The target is a DUF2283 domain-containing protein from Chloroflexota.

Target sequence: MEQVKVYYDPVGNSLTVWFGEPTREDVSTMVTDDLVVMKDKEGRVIGVEKLFFAAQPGTLRVQFETLTSALDALTK

Starting nanobody, numbered sequentially along the chain: QVQLQESGGGLVQPGGSLRLSCAASGSISSKNPMGWYRQTPGNQRELVATISSRGSPAYADSLKGRFTISRENAENTVYLQMNSLKPEDTAIYYCKYRQVSDDGSMYVYWGQGTQVTVSS

This is the structural model for those sequences.
Amino acid sequence: MEQVKVYYDPVGNSLTVWFGEPTREDVSTMVTDDLVVMKDKEGRVIGVEKLFFAAQPGTLRVQFETLTSALDALTK
Amino acid sequence: QVQLQESGGGLVQPGGSLRLSCAASGSISSKNPMGWYRQTPGNQRELVATISSRGSPAYADSLKGRFTISRENAENTVYLQMNSLKPEDTAIYYCKYRQVSDDGSMYVYWGQGTQVTVSS
Repeated sequence: MEQVKVYYDPVGNSLTVWFGEPTREDVSTMVTDDLVVMKDKEGRVIGVEKLFFAAQPGTLRVQFETLTSALDALTK
Repeated sequence: QVQLQESGGGLVQPGGSLRLSCAASGSISSKNPMGWYRQTPGNQRELVATISSRGSPAYADSLKGRFTISRENAENTVYLQMNSLKPEDTAIYYCKYRQVSDDGSMYVYWGQGTQVTVSS
């Protein structure tokens, strides 16, 4: 449930990030020429697709960092 | 396990119309969105139109008013009606089907493409 899923499509040259279950998608909207936003029935954003996103094989890197917070400061 | 069959492309004069069809078969669910993309040589695929499982369409802004996407859920077929065609609409048009399996994995299927050429 508390999961972020990232999909890279090397054929379509796009990167999709889901913040909620993809099966809940009700509508998608082009916000810009290169960004699609997927929403559920309540209008909440549950995913985004970045178009025109091409990476050479093996060069795509994802960096995850949690910004400094009271909880993070206590656990480090 | 999903096959996409595109049809309806061809040569047309400026101002003309074409209707593209894409039929999805195999392990298909009516809850999966479908869409149309296009690609010109030297460029990446751009979104033309998408339609949700509930029939809600979305379009690239530059194509608004000239293209209409629709869906026949009983046969998992999506259509693209293209009117007032211009030479800049010349491209290979690809159908896309996005599926989420029972295990939560997302799969994307592309058709082989259909050529649309707008030339006098």

Every structure and binding outcome here comes from computation, and nothing has been measured.

The first round changes the nanobody's Arg98 to Glu and Val108 to Ile, both in CDR3. The pair is disfavored by the calculation. In the starting design, Arg98 lies against the target's Trp18 and forms a salt bridge with its Glu25, while Val108 only grazes the target's Asp9. The variant has no reliable pose, so its contacts cannot be read. Putting a negative charge near Glu25 is a plausible cause, though the mutations are not tested separately. The starting design remains the incumbent, the best so far.

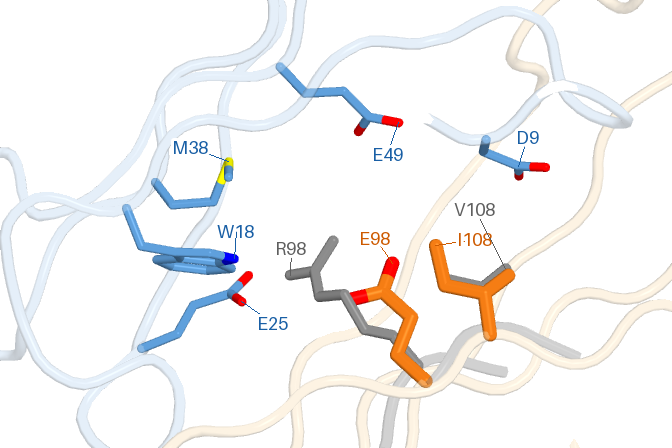
Arg98 to Glu and Val108 to Ile near the target's Asp9, Trp18, Glu25 and Glu49, with old side chains in gray, new ones in orange and target residues in blue. In every panel, a dashed line is a polar contact in that particular model; some don't hold up in repeat predictions, and the text doesn't count them.

Round two combines Ser56 to Gly in CDR2 with Gly104 to Glu in CDR3, and predicted binding is reduced. Ser56 only brushes the target's Val27, whereas Gly104 makes a backbone hydrogen bond to the target's Lys5. The variant cannot be placed with confidence. Glycine permits backbone shapes that other residues resist, so replacing it could disturb that bond, while adding one at 56 could loosen CDR2. Neither mutation is kept.

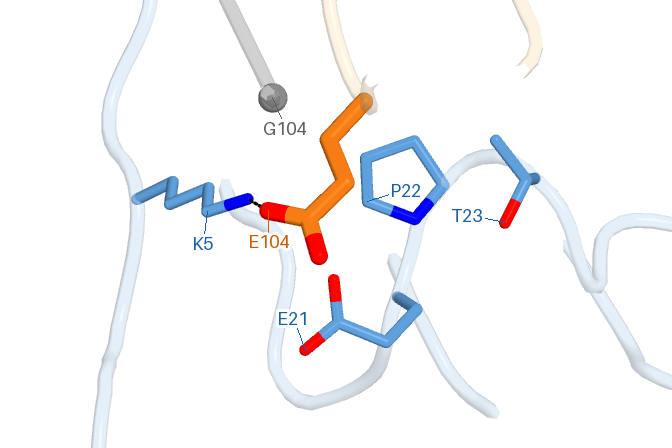
Gly104 to Glu, shown with the target's Lys5, Glu21, Pro22 and Thr23.

Round three makes a single mutation, Arg98 to Gln, which is predicted to diminish binding sharply. Where arginine met the target's Trp18 and Glu25, the glutamine variant yields no trustworthy pose. Glutamine can still form hydrogen bonds, but it is shorter and uncharged, which suggests that this site depends on arginine's reach, its positive charge or both. Arg98 stays.

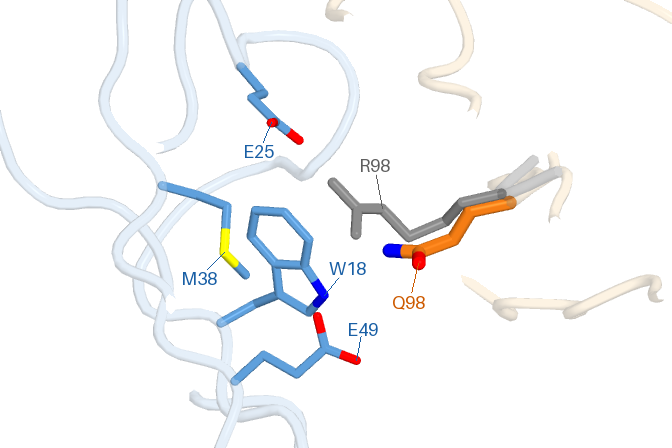
Arg98 to Gln, with the target's Trp18, Glu25, Met38 and Glu49.

In round four, Val100 to Ile accompanies Ser101 to Arg in CDR3. The predicted effect is positive. Ile100 rests on the target's Pro22 and Thr23, as valine did, and Arg101 lightly touches Thr23, where serine had no lasting contact with the target. Isoleucine keeps valine's branch at the beta carbon and adds a carbon, perhaps filling the space better. Arginine may complement the acidic target surface nearby. The gain cannot be assigned to either alone, and both enter the new incumbent.

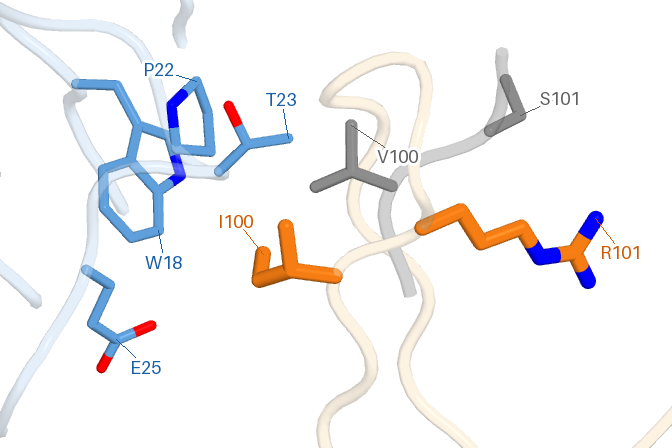
Val100 to Ile and Ser101 to Arg, beside the target's Trp18, Pro22, Thr23 and Glu25.

Round five changes Lys96 to His in CDR3, and the calculation disfavors it. Lysine forms a salt bridge with the target's Glu49, while histidine makes no persistent contact with the target. Being shorter and mostly uncharged at neutral pH, histidine is a poor substitute in an ion pair, so the lost bridge is the likely explanation. The incumbent keeps Lys96.

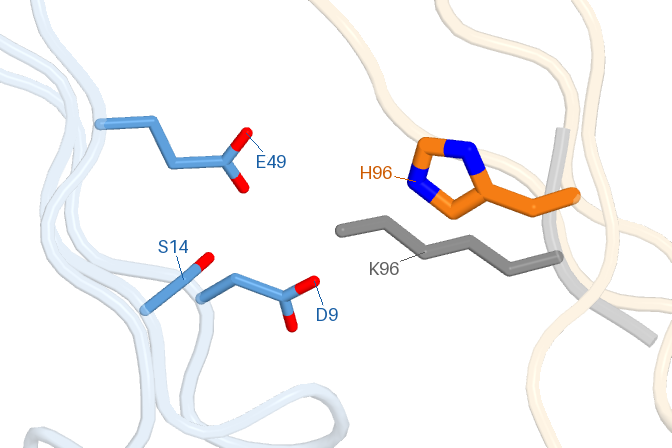
Lys96 to His, with the target's Asp9, Ser14 and Glu49.

Met106 to Leu, also in CDR3, is the mutation in round six. Predicted binding is greatly reduced. Met106 makes a backbone hydrogen bond to the target's Tyr7 and lays its side chain across Tyr7, Thr16 and Trp18 on the target's strands. With leucine, the model finds no dependable arrangement. Both residues are hydrophobic and similar in size, so shape probably matters: methionine's flexible, unbranched chain and polarizable sulfur suit aromatic neighbors in a way that forked leucine may not. Methionine is retained.

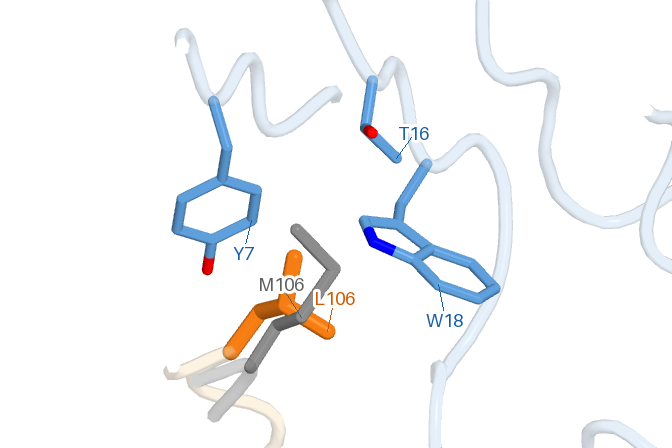
Met106 to Leu, against the target's Tyr7, Thr16 and Trp18.

Round seven takes Ile100 to Met, and the predicted effect is strongly negative. Isoleucine sits against the target's Pro22 and Thr23, but the methionine variant has no convincing pose. Valine and isoleucine both support this contact, and both are compact and beta-branched. A longer, more mobile side chain may fit less well or leave the loop less ordered. Ile100 remains.

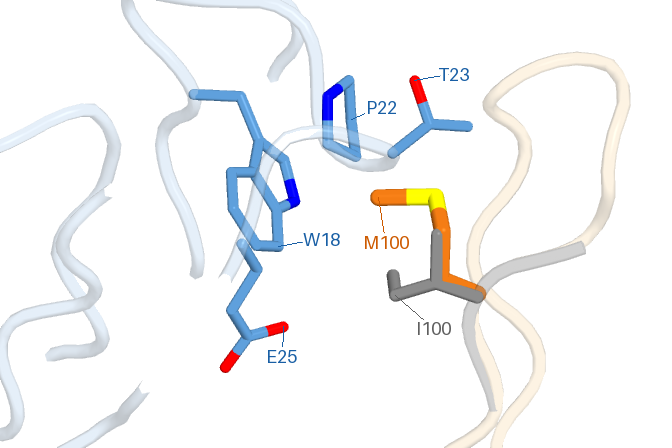
Ile100 to Met, with the variant laid onto the earlier design's pose near the target's Trp18, Pro22, Thr23 and Glu25.

Round eight turns to CDR2 with Ala58 to His. Predicted binding is essentially unchanged. Alanine has no regular contact with the target, whereas histidine forms a hydrogen bond to the backbone of the target's Ser28 and leans on Thr29. The new contacts bring no clear gain, possibly because they only repay the cost of stripping water from polar groups. The incumbent is unaltered.

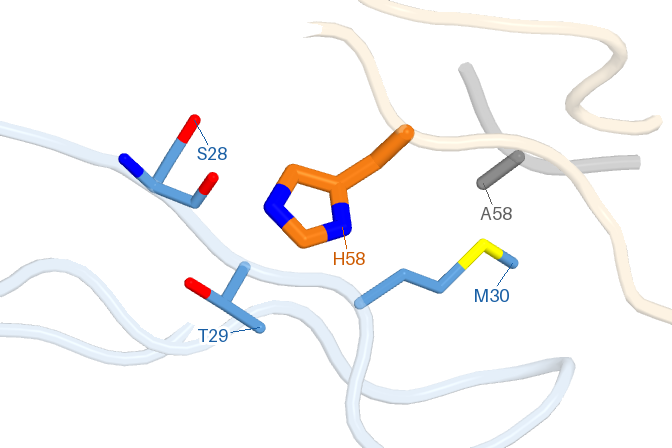
Ala58 to His, alongside the target's Ser28, Thr29 and Met30.

At the same position, round nine tries Ala58 to Ile, which is predicted to boost binding. Isoleucine spans the gap that alanine leaves, settling against the target's Ser28, Thr29 and Met30. Unlike histidine, it engages the methionine, and it has no polar side-chain atoms to satisfy. Covering this partly nonpolar stretch of strand is the likely source of the gain. Ile58 joins the incumbent.

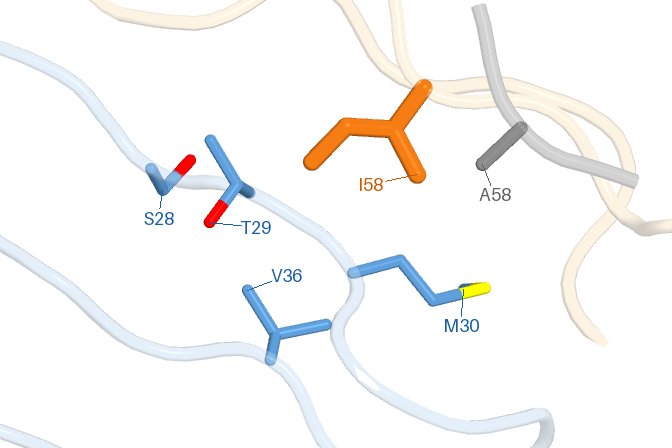
Ala58 to Ile, with the target's Ser28, Thr29, Met30 and Val36.

Round ten changes Ser105 to Asn in CDR3, and the calculation is about neutral on it. Serine skims the target's Lys5 and Tyr7, while asparagine forms a hydrogen bond with Tyr7. Such a bond may simply replace one with water, leaving little net benefit. Ser105 is kept.

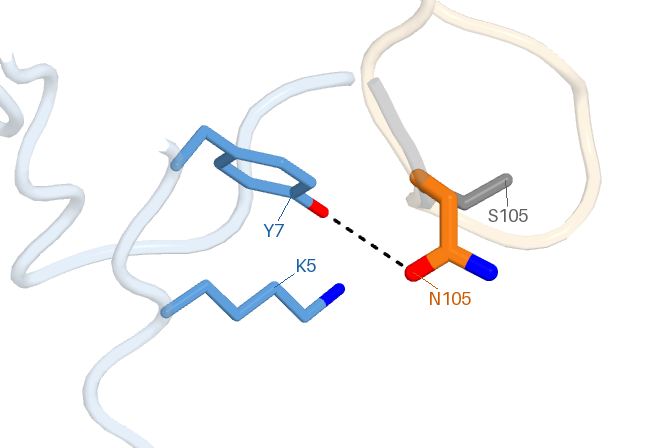
Ser105 to Asn, next to the target's Lys5 and Tyr7.

Round eleven pairs Ile58 to Leu with Ser105 to Trp. The combination is strongly disfavored by the calculation. Leu58 preserves isoleucine's contacts with the target's Ser28, Thr29 and Met30 and also reaches Val36. Trp105 presses on the target's Tyr7, which serine hardly touched. In the nanobody's framework, Gln44 picks up contact with the target's Phe52, and Leu47 with Met30. These contacts do not explain the loss. The bulky tryptophan might strain the loop between Gly104 and Met106, but this round cannot separate the mutations, and both are dropped.

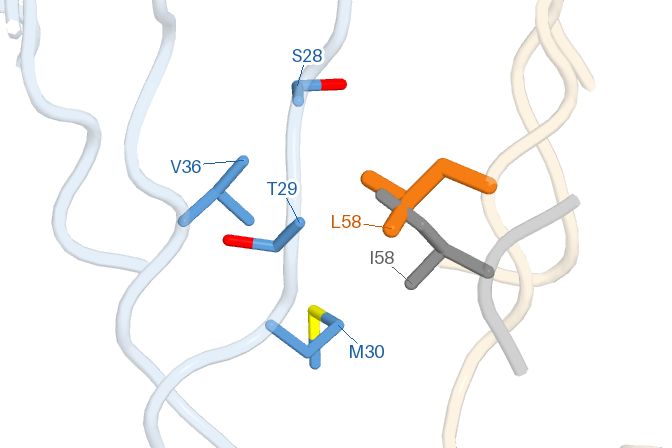
Ile58 to Leu, shown with the target's Ser28, Thr29, Met30 and Val36.

In round twelve, Arg98 to Tyr comes with Ser105 to Phe, and predicted binding falls steeply. The incumbent has Arg98 against the target's Trp18 and Glu25, and Ser105 at the edge of Lys5 and Tyr7. No credible pose emerges for the variant. Tyrosine cannot form the salt bridge, and phenylalanine again puts a large ring at 105, so either or both could be responsible. The incumbent stands.

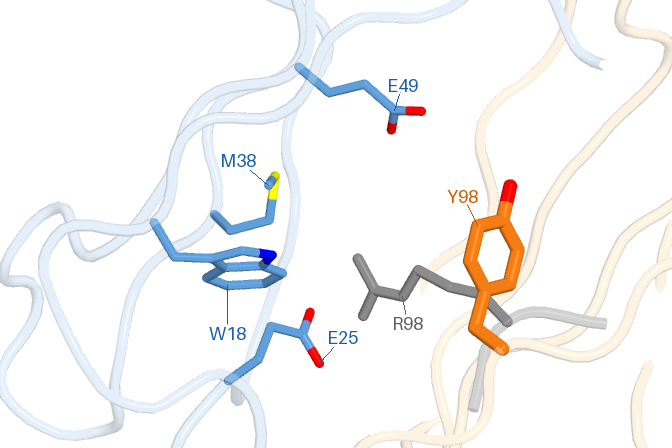
Arg98 to Tyr, with the target's Trp18, Glu25, Met38 and Glu49.

Round thirteen introduces Arg98 to Pro and Gly104 to Ala. Together they are predicted to diminish binding markedly. The variant's placement is too uncertain to show what becomes of the contacts with the target's Trp18, Glu25 and Lys5. Proline removes both arginine's charge and a backbone hydrogen-bond donor. Since replacing Arg98 is already costly on its own, this result says little about whether position 104 tolerates a methyl group. Neither mutation goes forward.

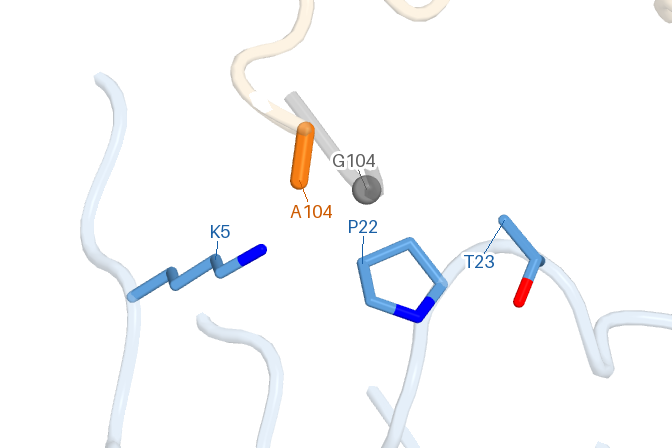
Gly104 to Ala, with the variant laid onto the earlier design's pose by the target's Lys5, Pro22 and Thr23.

Round fourteen combines Gly104 to Asp with Met106 to Leu, and the predicted effect is heavily negative. The original residues make backbone hydrogen bonds to the target's Lys5 and Tyr7, with methionine also covering Tyr7, Thr16 and Trp18. The variant again lacks a reliable pose. Leu106 alone caused a large predicted loss, so aspartate evidently does not rescue it, and its own effect is unknown. Both are discarded.

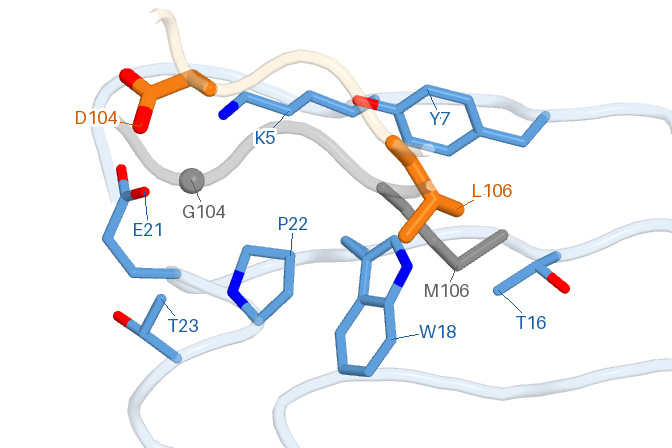
Gly104 to Asp and Met106 to Leu, near the target's Lys5, Tyr7, Thr16, Trp18 and Glu21.

Round fifteen makes Pro33 to Arg in CDR1 and Pro57 to Ile in CDR2. Predicted binding is improved. Neither proline has a steady contact with the target, and their replacements make only glancing ones, Arg33 with the target's Glu25 and Ser28, and Ile57 with Ser28. Other contacts shift as well. The nanobody's Lys31 now rests on the target's Thr23, Gln44 on Phe52 and Leu47 on Met30. Meanwhile, Ile58 loses the target's Thr29, and Arg98 comes off Trp18 but keeps its salt bridge. Removing the prolines may let the loops settle differently, and Arg33 adds positive charge near an acidic residue, but the contributions cannot be separated. Both mutations pass into the incumbent.

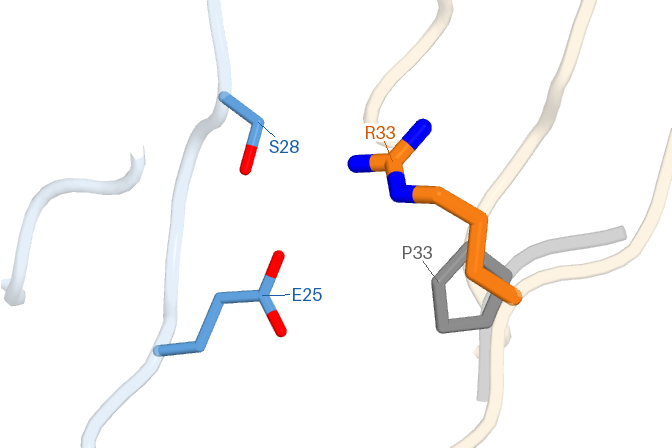
Pro33 to Arg, beside the target's Glu25 and Ser28.

Round sixteen tests Ile58 to Leu by itself, and predicted binding is about the same. Isoleucine now contacts the target's Ser28, Met30 and Val36, and leucine keeps these while adding Thr29. This patch appears to accept either aliphatic shape. That points to Trp105 as the likelier cause of the loss in round eleven, although the surrounding design has changed since then. The incumbent keeps Ile58.

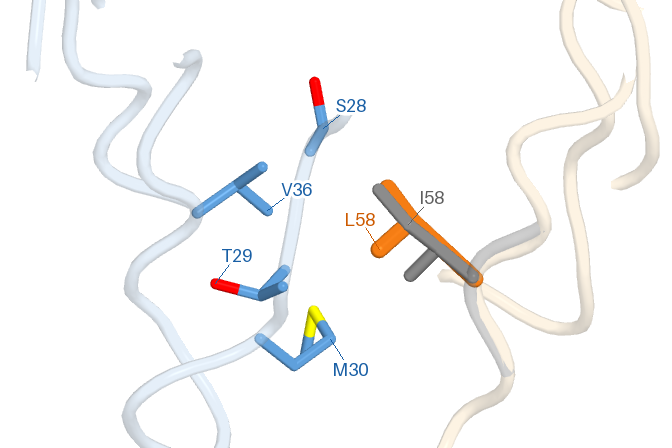
Ile58 to Leu, against the target's Ser28, Thr29, Met30 and Val36.

The best design overall is therefore the one from round fifteen, carrying Pro33 to Arg, Pro57 to Ile, Ala58 to Ile, Val100 to Ile and Ser101 to Arg. Its predicted binding is much better than that of the starting nanobody, and its interface is modelled with confidence.

Final sequence: QVQLQESGGGLVQPGGSLRLSCAASGSISSKNRMGWYRQTPGNQRELVATISSRGSIIYADSLKGRFTISRENAENTVYLQMNSLKPEDTAIYYCKYRQIRDDGSMYVYWGQGTQVTVSS

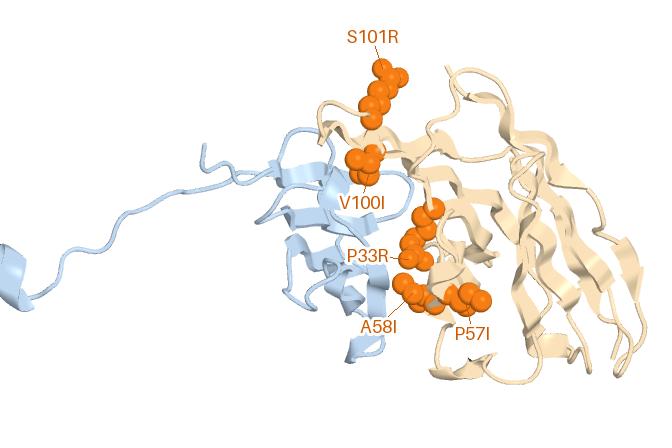
The whole final complex, with the target in pale blue, the nanobody in pale orange and the side chains that differ from the start as orange spheres.

For this target, the predictions favor a binder with long, positively charged side chains facing the acidic residues: Arg98 to the target's Glu25 and Lys96 to its Glu49. The nanobody's Arg54 likewise pairs with the target's Asp26, though it was never varied. The nonpolar sites differ in the shapes they prefer. The target's Tyr7, Thr16 and Trp18 favor flexible methionine at binder position 106, its Pro22 and Thr23 favor a beta-branched residue at 100, and its Ser28, Met30 and Val36 accept isoleucine or leucine at 58. Arg33 with Ile57, and Ile100 with Arg101, are favored as pairs.

The modelled interface also uses backbone hydrogen bonds from the binder's Gly104 and Met106 to the target's Lys5 and Tyr7, and a bond from its Ser56 to the backbone of the target's Ser28. Untested framework residues complete it: Gln44 and Glu46 on the target's Phe52, Leu47 on Met30 and Leu51, and Trp110 on Asp9, Val11 and Gly12.

The predictions argue against giving up the charge at 96 or 98, and against leucine at 106 or methionine at 100. Keeping glycine at 104 and avoiding large aromatic residues at 105 also look prudent, although those substitutions were only tried alongside others. An added hydrogen bond at 58 or 105 brings no clear predicted gain, so a new contact is not in itself a reason to keep a mutation.